# Tuning a minibinder against a sensor histidine kinase

Target, from a *Paenibacillus macerans* sensor histidine kinase: MLVCLSTTLQYTVKNKRELVAFGDDIAWLKSYLHIMEQRYCGVFEARYELDLIPPDCKVPKMFLQPIVENAIIHGFALRTSGGLLRITGHEAEGALVFTVEDNGQGMDEETLASALNPEAPGVGMANVLNRIKLLYGEAYGVKSRSARDQGTRVTVRLPKRT

Starting binder, 89 residues: HHHHLSRRQRRELEKSKELVAELIAGDDEEMRRIIRELSPEEFKRVADLLIEFNRRAPYIDDEEELEEYMENFARRVNEILERHLRRQQ

The predicted pose of the binder on its target:
């Protein structure tokens, strides 16, 4: 018997470069994170503070997904409990500012630079950074702060567009 | 007697199975039923495949390569579901 992929799963691979309503994209992300919370069996939980972001604002499709994946898969790799992934958003100076923060193991300078390298295979954070720069120019993008044993904080700046 | 899930943990696992069933099976009700019946260990294997899919498939630009990747993903999910069915017989 062959599994037929649903149209919902095809969301991640169809029209990958389109801009989408934030409300739709965050709904997908929350479903995905719920699956990850259960896969990792209580190692972490996700919390959201996104009420200040208008759901009809246009964002790059799946722009937060590589960032949350890095936090979970790498940040919480050595953790057995107490992991917290906090996703917040607000408006600042005509921009949307999102923060993804984990209390995981963090990254040293070399590891962080590798995670942001657009030429490294399978590096989703670098892909998001490059896509935002291509769409919106150098005023927008991804910034990260991390240190070993201090978790990681990733900040994404997008223009506010409806 | 080796494993206990809290009442909350059991509810969250069942919700996650329903999400996976919707994502993978869509309108295929027989497939949705099989996914809802997976053991916690079988669910973890399917979830791993789904996580790997979402980390890689969006970054495959070549259409033929993407189709081959999606077919391989479907085959690997199928193997888990078919093994589940054989154990119930």
């Amino acid at each position: 018997m062959l599994v037929c992929l649903s149209t919902t799963l095809q969301y991640t691979v169809k029209n990958k470069r389109e801009l989408v309503a934030f409300g739709d994209d965050i709904a997908w992300l929350k479903s995905y994170l719920h699956i990850m919370e259960q896969r990792y069996c209580g190692v972490f939980e996700a919390r959201y503070e996104l009420d200040l972001i208008p759901p009809d604002c246009k964002v790059p499709k799946m722009f937060l997904q590589p960032i949350v994946e890095n936090a979970i898969i790498h940040g919480f790799a050595l953790r057995t409990s107490g992991g917290l992934l906090r996703i917040t958003g607000h408006e600042a100076e005509g921009a949307l500012v999102f923060t993804v923060e984990d209390n995981g193991q963090g990254m040293d300078e070399e590891t962080l630079a590798s995670a942001l390298n657009p030429e490294a295979p399978g590096v989703g954070m670098a892909n998001v950074l490059n896509r935002i720069k291509l769409l919106y120019g150098e005023a927008y993008g991804v910034k990260s702060r991390s240190a070993r044993d201090q978790g990681t904080r990733v900040t994404v700046r997008l223009p506010k567009r409806t | 007697h080796h494993h206990h899930l809290s009442r909350r943990q059991r509810r969250e696992l069942e919700k996650s199975k329903e999400l996976v069933a919707e994502l993978i099976a869509g309108d295929d009700e027989e497939m949705r039923r099989i996914i809802r019946e997976l053991s916690p260990e079988e669910f973890k294997r399917v979830a791993d495949l789904l996580i790997e899919f979402n980390r890689r498939a969006p970054y495959i630009d070549d259409e033929e390569e993407l189709e081959e990747y999606m077919e391989n993903f479907a085959r690997r999910v199928n193997e888990i579901l078919e093994r589940h069915l054989r154990r119930q017989q």

The target's largely helical site combines hydrophobic residues, including Leu5, Leu9, Val13 and Ile35, with polar ones, including His34, Gln38 and Arg39. All structures and outcomes here are computed, not measured.

Each mutant is made from the working design, the best so far, and compared with it. Residues belong to the binder unless marked as the target's.

## Phenylalanine 53 to histidine, arginine 55 to leucine

Problem: Do these mutations damage binding?

Solution: They do; predicted binding suffers greatly. Phe53 contacts target Leu5, Leu9 and Val13, while the more polar histidine keeps only Leu9. Position 55 moves from target Glu69 and Ile73 to target Met36 and Arg39, and the binder shifts. Poorer hydrophobic coverage may contribute.

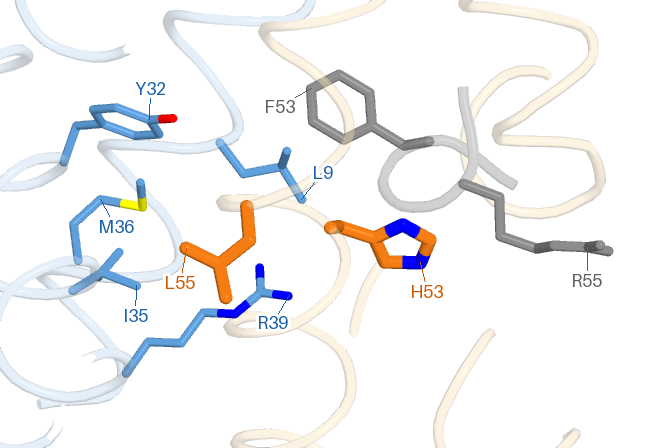
Leu55 and His53 (orange) and the old side chains (gray, overlaid on the new pose), with target Leu9, Ile35, Met36 and Arg39 (blue). Only one of the repeated predictions is pictured each time, with dashes for its possible hydrogen bonds; the description keeps to bonds found in a majority of the models.

## Serine 16 to asparagine, alanine 57 to valine

Problem: Does this mutant lose or gain affinity?

Solution: It loses much of its predicted affinity. Asn16 keeps serine's contact with target Gln38. Val57 engages target Val13 and Lys16, which alanine only grazes, but Pro58 loses target Thr12 and its backbone hydrogen bond to target Lys16. The bulkier valine may displace the adjoining loop.

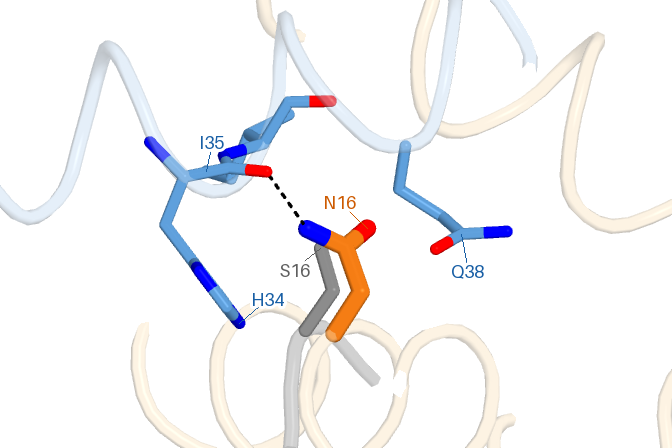
Serine 16 to asparagine, with target His34, Ile35 and Gln38.

## Isoleucine 51 to valine, tyrosine 59 to asparagine

Problem: Which binds more strongly, mutant or working design?

Solution: The working design, by a wide predicted margin. Val51 keeps target Met36 but loses target Arg39. Tyr59 rests against target Gly124 and Asn127, whereas Asn59 scarcely reaches the latter. Both smaller side chains probably leave gaps.

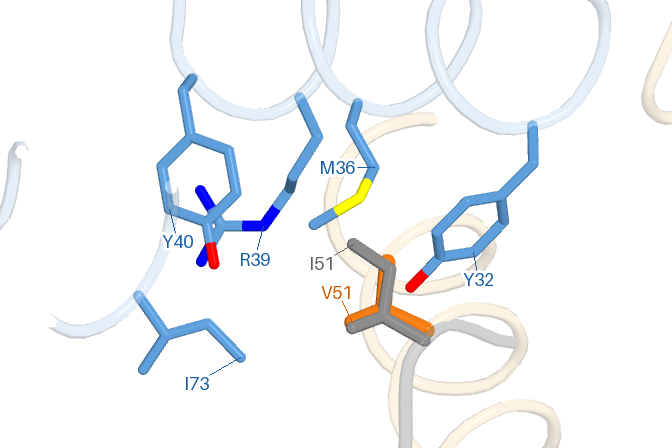
Isoleucine 51 to valine, with target Tyr32, Met36 and Arg39.

## Leucine 19 to lysine, proline 58 to isoleucine

Problem: Does this mutant hold on as well as before?

Solution: No, less well in the prediction. Lys19 keeps target His34 and Ile35 but loses target Ser31. Ile58 still meets target Lys16 and Met62 but lacks proline's backbone hydrogen bond and its contact with target Thr12. Charge beside a hydrophobic patch, or a looser loop, could be responsible.

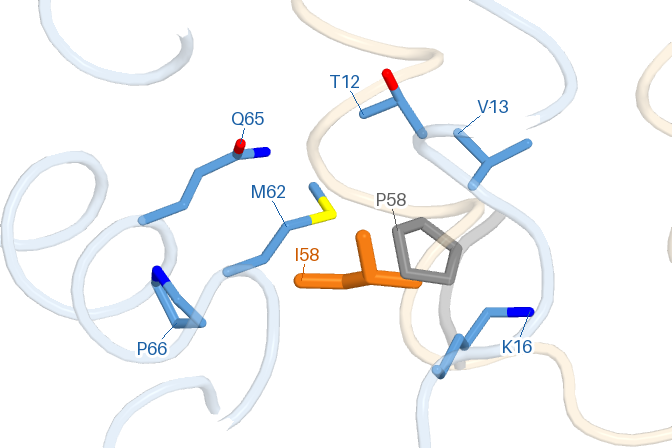
Proline 58 to isoleucine, with target Thr12, Lys16 and Met62.

## Phenylalanine 43 to lysine, leucine 50 to phenylalanine

Problem: Would these mutations give a firmer hold?

Solution: No, the modelled hold is far weaker. Lys43 loses target Gln38. Phe50 keeps target Leu9 and adds target Tyr32 and Ile35, yet Ala47 loses target Arg39. The larger ring may crowd the interface despite touching more of it.

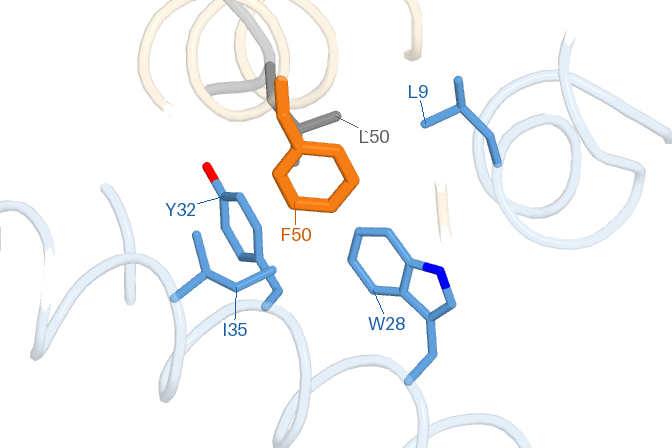
Leucine 50 to phenylalanine, with target Leu9, Trp28, Tyr32 and Ile35.

## Isoleucine 34 to valine, leucine 50 to methionine

Problem: Does this pair make the binder less effective?

Solution: Yes, predicted binding weakens. The shorter Val34 loses target Met1. Leu50 sits against target Leu9, while Met50 only brushes target Leu9 and Ile35, suggesting that shape matters as well as hydrophobicity.

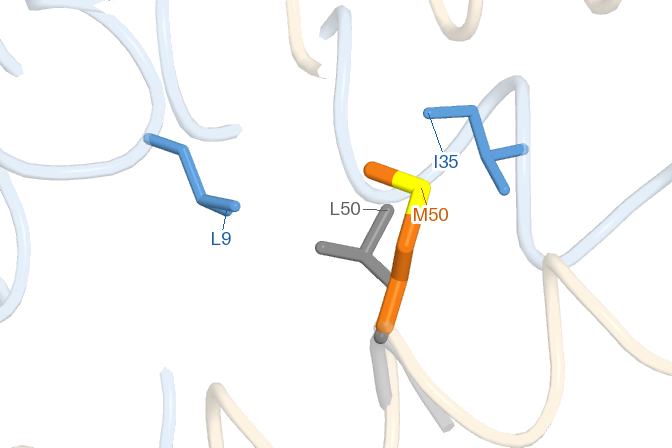
Leucine 50 to methionine, with target Leu9 and Ile35.

## Leucine 19 to isoleucine, aspartate 28 to asparagine

Problem: Do these mutations damage binding?

Solution: They don't; predicted binding improves, and this mutant becomes the working design. Like leucine, Ile19 contacts target Ser31, His34 and Ile35. Loop position 28 sheds its negative charge but has no stable target contact before or after. The contacts don't explain the gain.

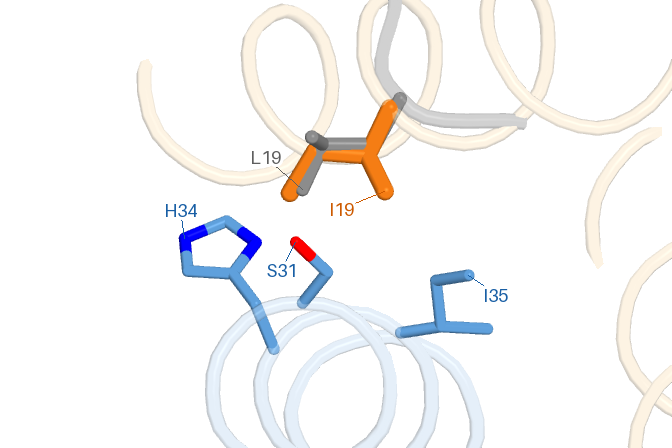
Leucine 19 to isoleucine, with target Ser31, His34 and Ile35.

## Leucine 13 to histidine, leucine 50 to glycine

Problem: Is affinity lost or gained with this pair?

Solution: Predicted affinity falls sharply. Beforehand, Leu13 grazes target Gln38 and Leu50 contacts target Leu9; the mutant cannot be placed reliably, so its contacts are unknown. Glycine plausibly leaves a cavity and destabilizes the binder's third helix.

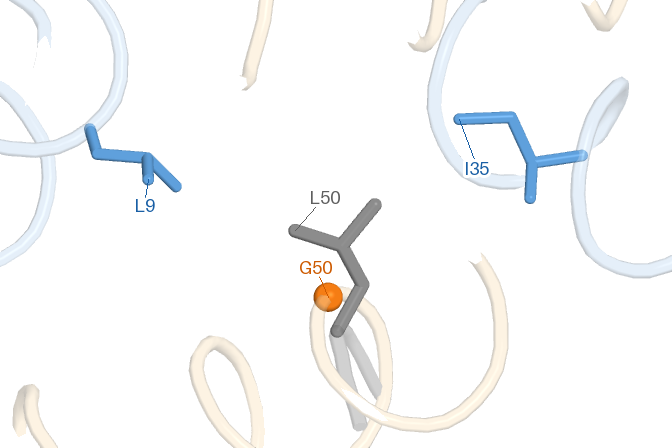
Leucine 50 to glycine, with target Leu9 and Ile35.

## Valine 20 to alanine, leucine 23 to methionine

Problem: How does this mutant rank against the working design?

Solution: It is predicted to bind more strongly, and both mutations are carried forward. Ala20 largely withdraws from target Ile35. Met23 keeps the backbone hydrogen bond to target Ser6 and trades target Thr8 for target Leu9 and Ser31. The smaller alanine may give flexible methionine room to settle.

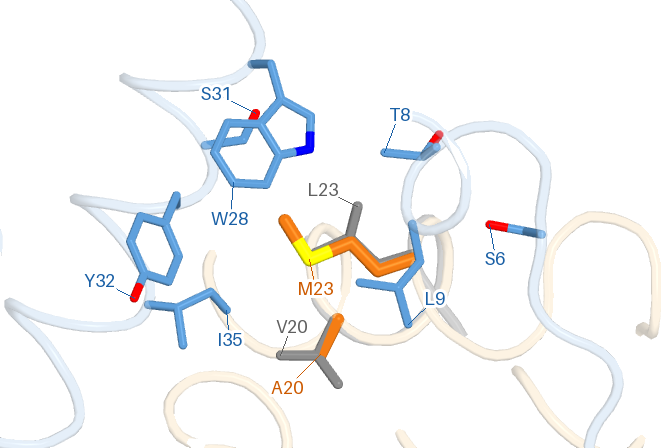
Leucine 23 to methionine and valine 20 to alanine, with target Ser6, Leu9, Ser31 and Ile35.

## Methionine 31 to glycine, aspartate 61 to glutamate

Problem: Does this mutant still hold on as well?

Solution: Yes, about as well in the model. Gly31 gives up target Val3 and only skims target Leu2. Asp61 grazes target Lys16, whereas the longer Glu61 forms a salt bridge with target Arg17, without net benefit. Neither mutation is kept.

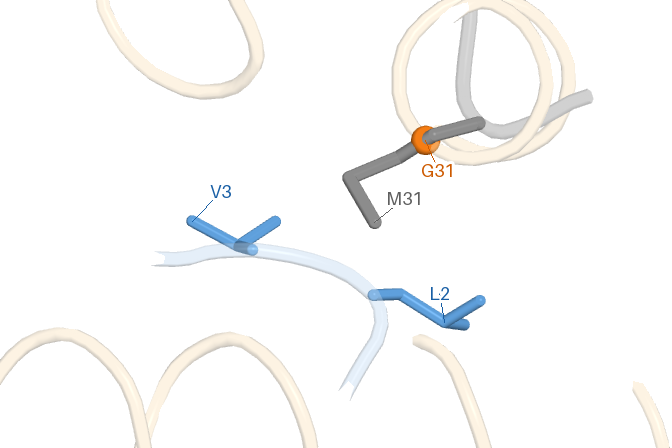
Methionine 31 to glycine, with target Leu2 and Val3.

## Methionine 31 to glycine, lysine 44 to phenylalanine

Problem: Would the binder grip more firmly with this pair?

Solution: No, its predicted grip is similar. Gly31 again loses target Val3. Phe44 removes lysine's positive charge beside target Arg39, keeps that contact and adds target Cys41. Any repulsion relieved seems minor or offset, and the working design stands.

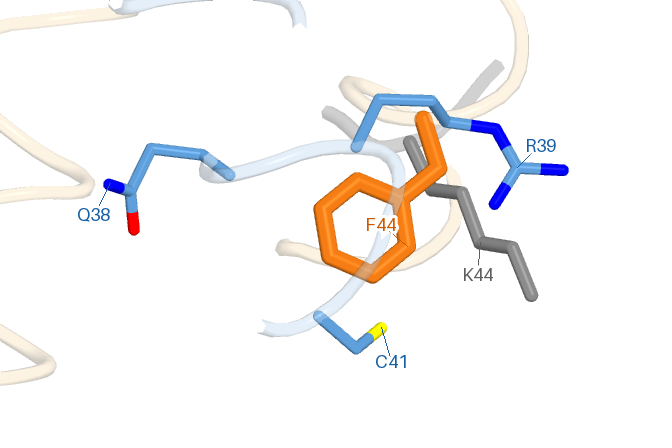
Lysine 44 to phenylalanine, with target Gln38, Arg39 and Cys41.

## Methionine 31 to glycine, methionine 70 to serine

Problem: Do these mutations render the binder less effective?

Solution: No; it is predicted to be about equally effective. Gly31 hardly reaches target Val3, and Ser70 loses target Leu5. Both methionine contacts appear dispensable, though neither mutation is kept.

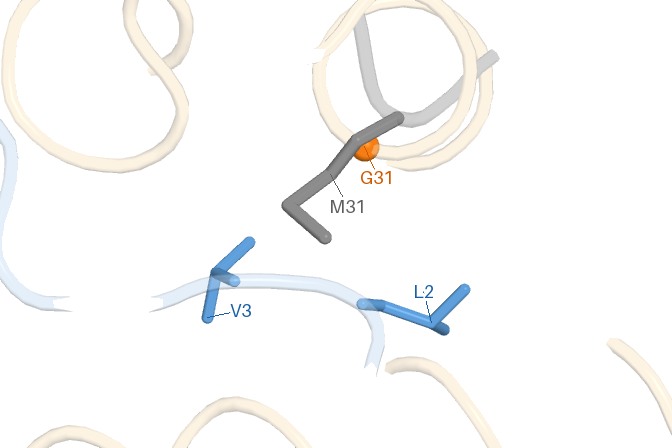
Methionine 31 to glycine, with target Leu2 and Val3.

## Leucine 13 to asparagine, isoleucine 60 to glutamine

Problem: Does this pair harm binding?

Solution: It does; predicted binding suffers. Asn13 retains little of leucine's contact with target Gln38, while Gln60 preserves the backbone hydrogen bond to target Lys16. Both exchange hydrophobic side chains for polar ones, but the contacts offer no clear cause.

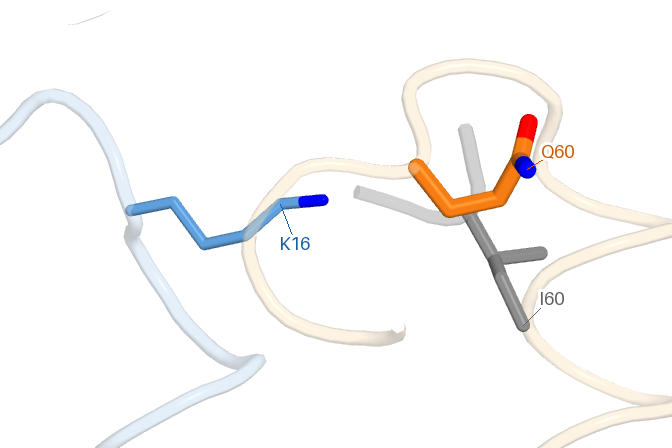
Isoleucine 60 to glutamine, with target Lys16.

## Phenylalanine 43 to threonine, arginine 55 to tryptophan

Problem: Does this mutant gain or lose affinity?

Solution: It loses predicted affinity. Thr43 misses target Gln38, and Asn54 loses its hydrogen bond to target Thr12. Trp55 keeps target Glu69 and Ile73 but lacks arginine's positive charge, which may suit that glutamate.

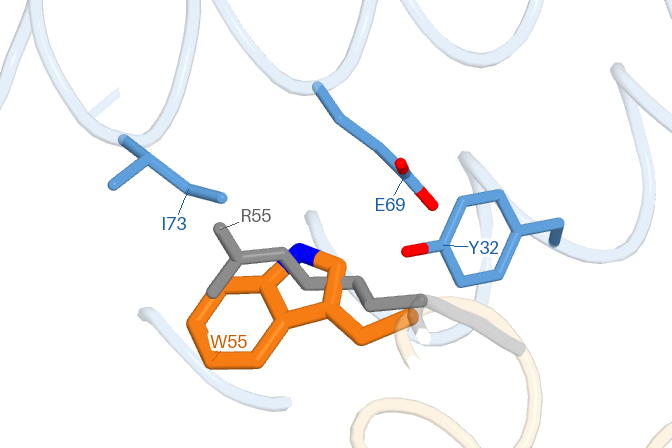
Arginine 55 to tryptophan, with target Tyr32, Glu69 and Ile73.

## Glutamate 22 to aspartate, methionine 70 to serine

Problem: Which is stronger, this mutant or the working design?

Solution: Neither; their predicted binding looks equivalent, so the working design stays. The shorter Asp22 loses packing and hydrogen bonding with target Thr8 but keeps its backbone bond to target Ser6. Ser70 retains little contact with target Leu5. These side-chain contacts seem optional.

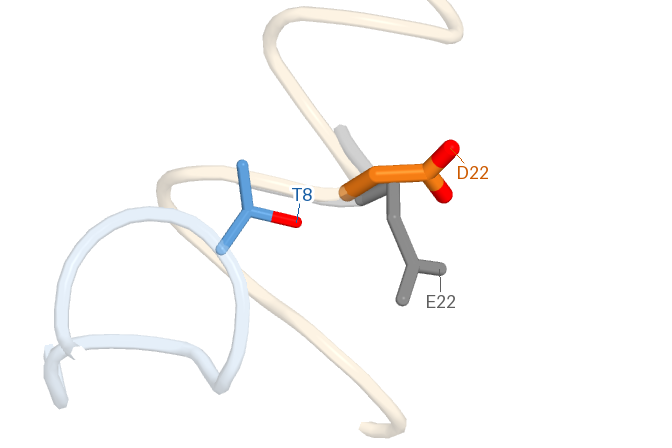
Glutamate 22 to aspartate, with target Thr8.

## Glycine 26 to threonine, methionine 31 to isoleucine

Problem: Does the binder hold on as well with these mutations?

Solution: Yes, just as well by prediction. Gly26 only brushes target Ser6, while Thr26 hydrogen-bonds to target Ser6 and Thr8. Ile31 keeps target Val3 and adds target Met1. However, Glu22 loses its bond to target Thr8, perhaps offsetting the gains. Neither mutation is kept.

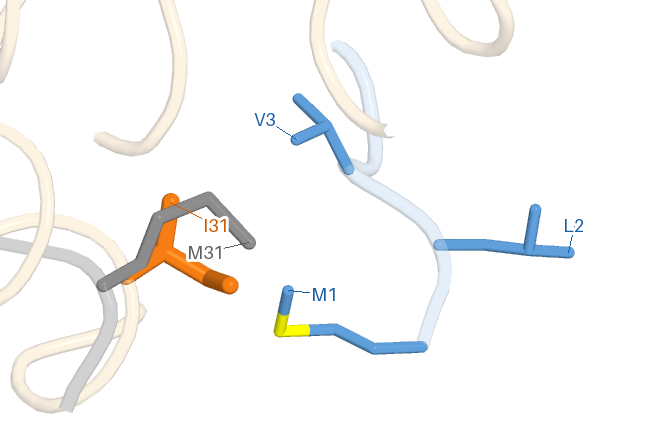
Methionine 31 to isoleucine, with target Met1, Leu2 and Val3.

## Glutamate 12 to lysine, alanine 74 to glutamate

Problem: Would this pair tighten the hold?

Solution: No, the computed hold is about as firm as before. Position 12 still hydrogen-bonds to target His34, now through backbone. Glu74 trades alanine's contact with target Val3 for a hydrogen bond to the backbone of target Leu5. The exchange appears even and is not adopted.

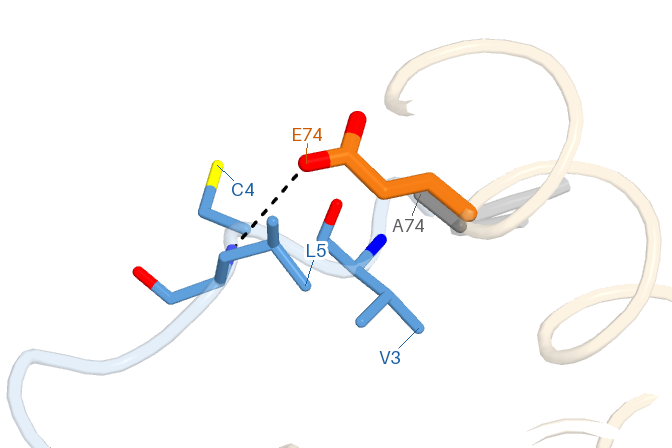
Alanine 74 to glutamate, with target Val3, Cys4 and Leu5.

## What this target wants

The best design carries leucine 19 to isoleucine, valine 20 to alanine, leucine 23 to methionine and aspartate 28 to asparagine. Its predicted binding is far better than the starting binder's.

Final sequence: HHHHLSRRQRRELEKSKEIAAEMIAGDNEEMRRIIRELSPEEFKRVADLLIEFNRRAPYIDDEEELEEYMENFARRVNEILERHLRRQQ

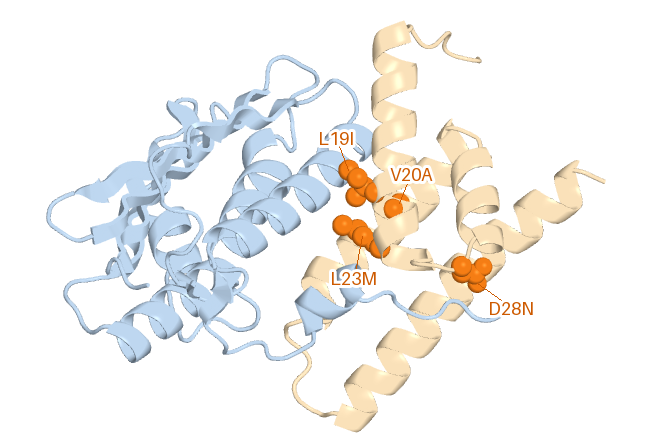
The final complex, with the target pale blue, the binder pale orange and the mutated side chains as orange spheres.

Because mutations come in pairs, individual preferences are inferred. In the binder's first helix, the predictions favor hydrophobic Ile19 against target Ser31, His34 and Ile35, with small Ala20 and flexible Met23, which reaches target Leu9.

In the third helix, they favor leucine at 50 and phenylalanine at 53 around target Leu9, and isoleucine at 51 against target Met36 and Arg39. Polar residues complete this face: Asp48 pairs with target Arg39, Asn54 bonds to target Thr12, and Arg55 lies by target Glu69. Positions 12, 22, 26, 31, 44, 61, 70 and 74 tolerate the changes tried.

The predictions argue against replacing Leu50, shortening Ile51, disturbing the loop around Pro58, or putting polar side chains at 13, 19, 43 or 53. They favor a well-fitting hydrophobic center over simply adding contacts.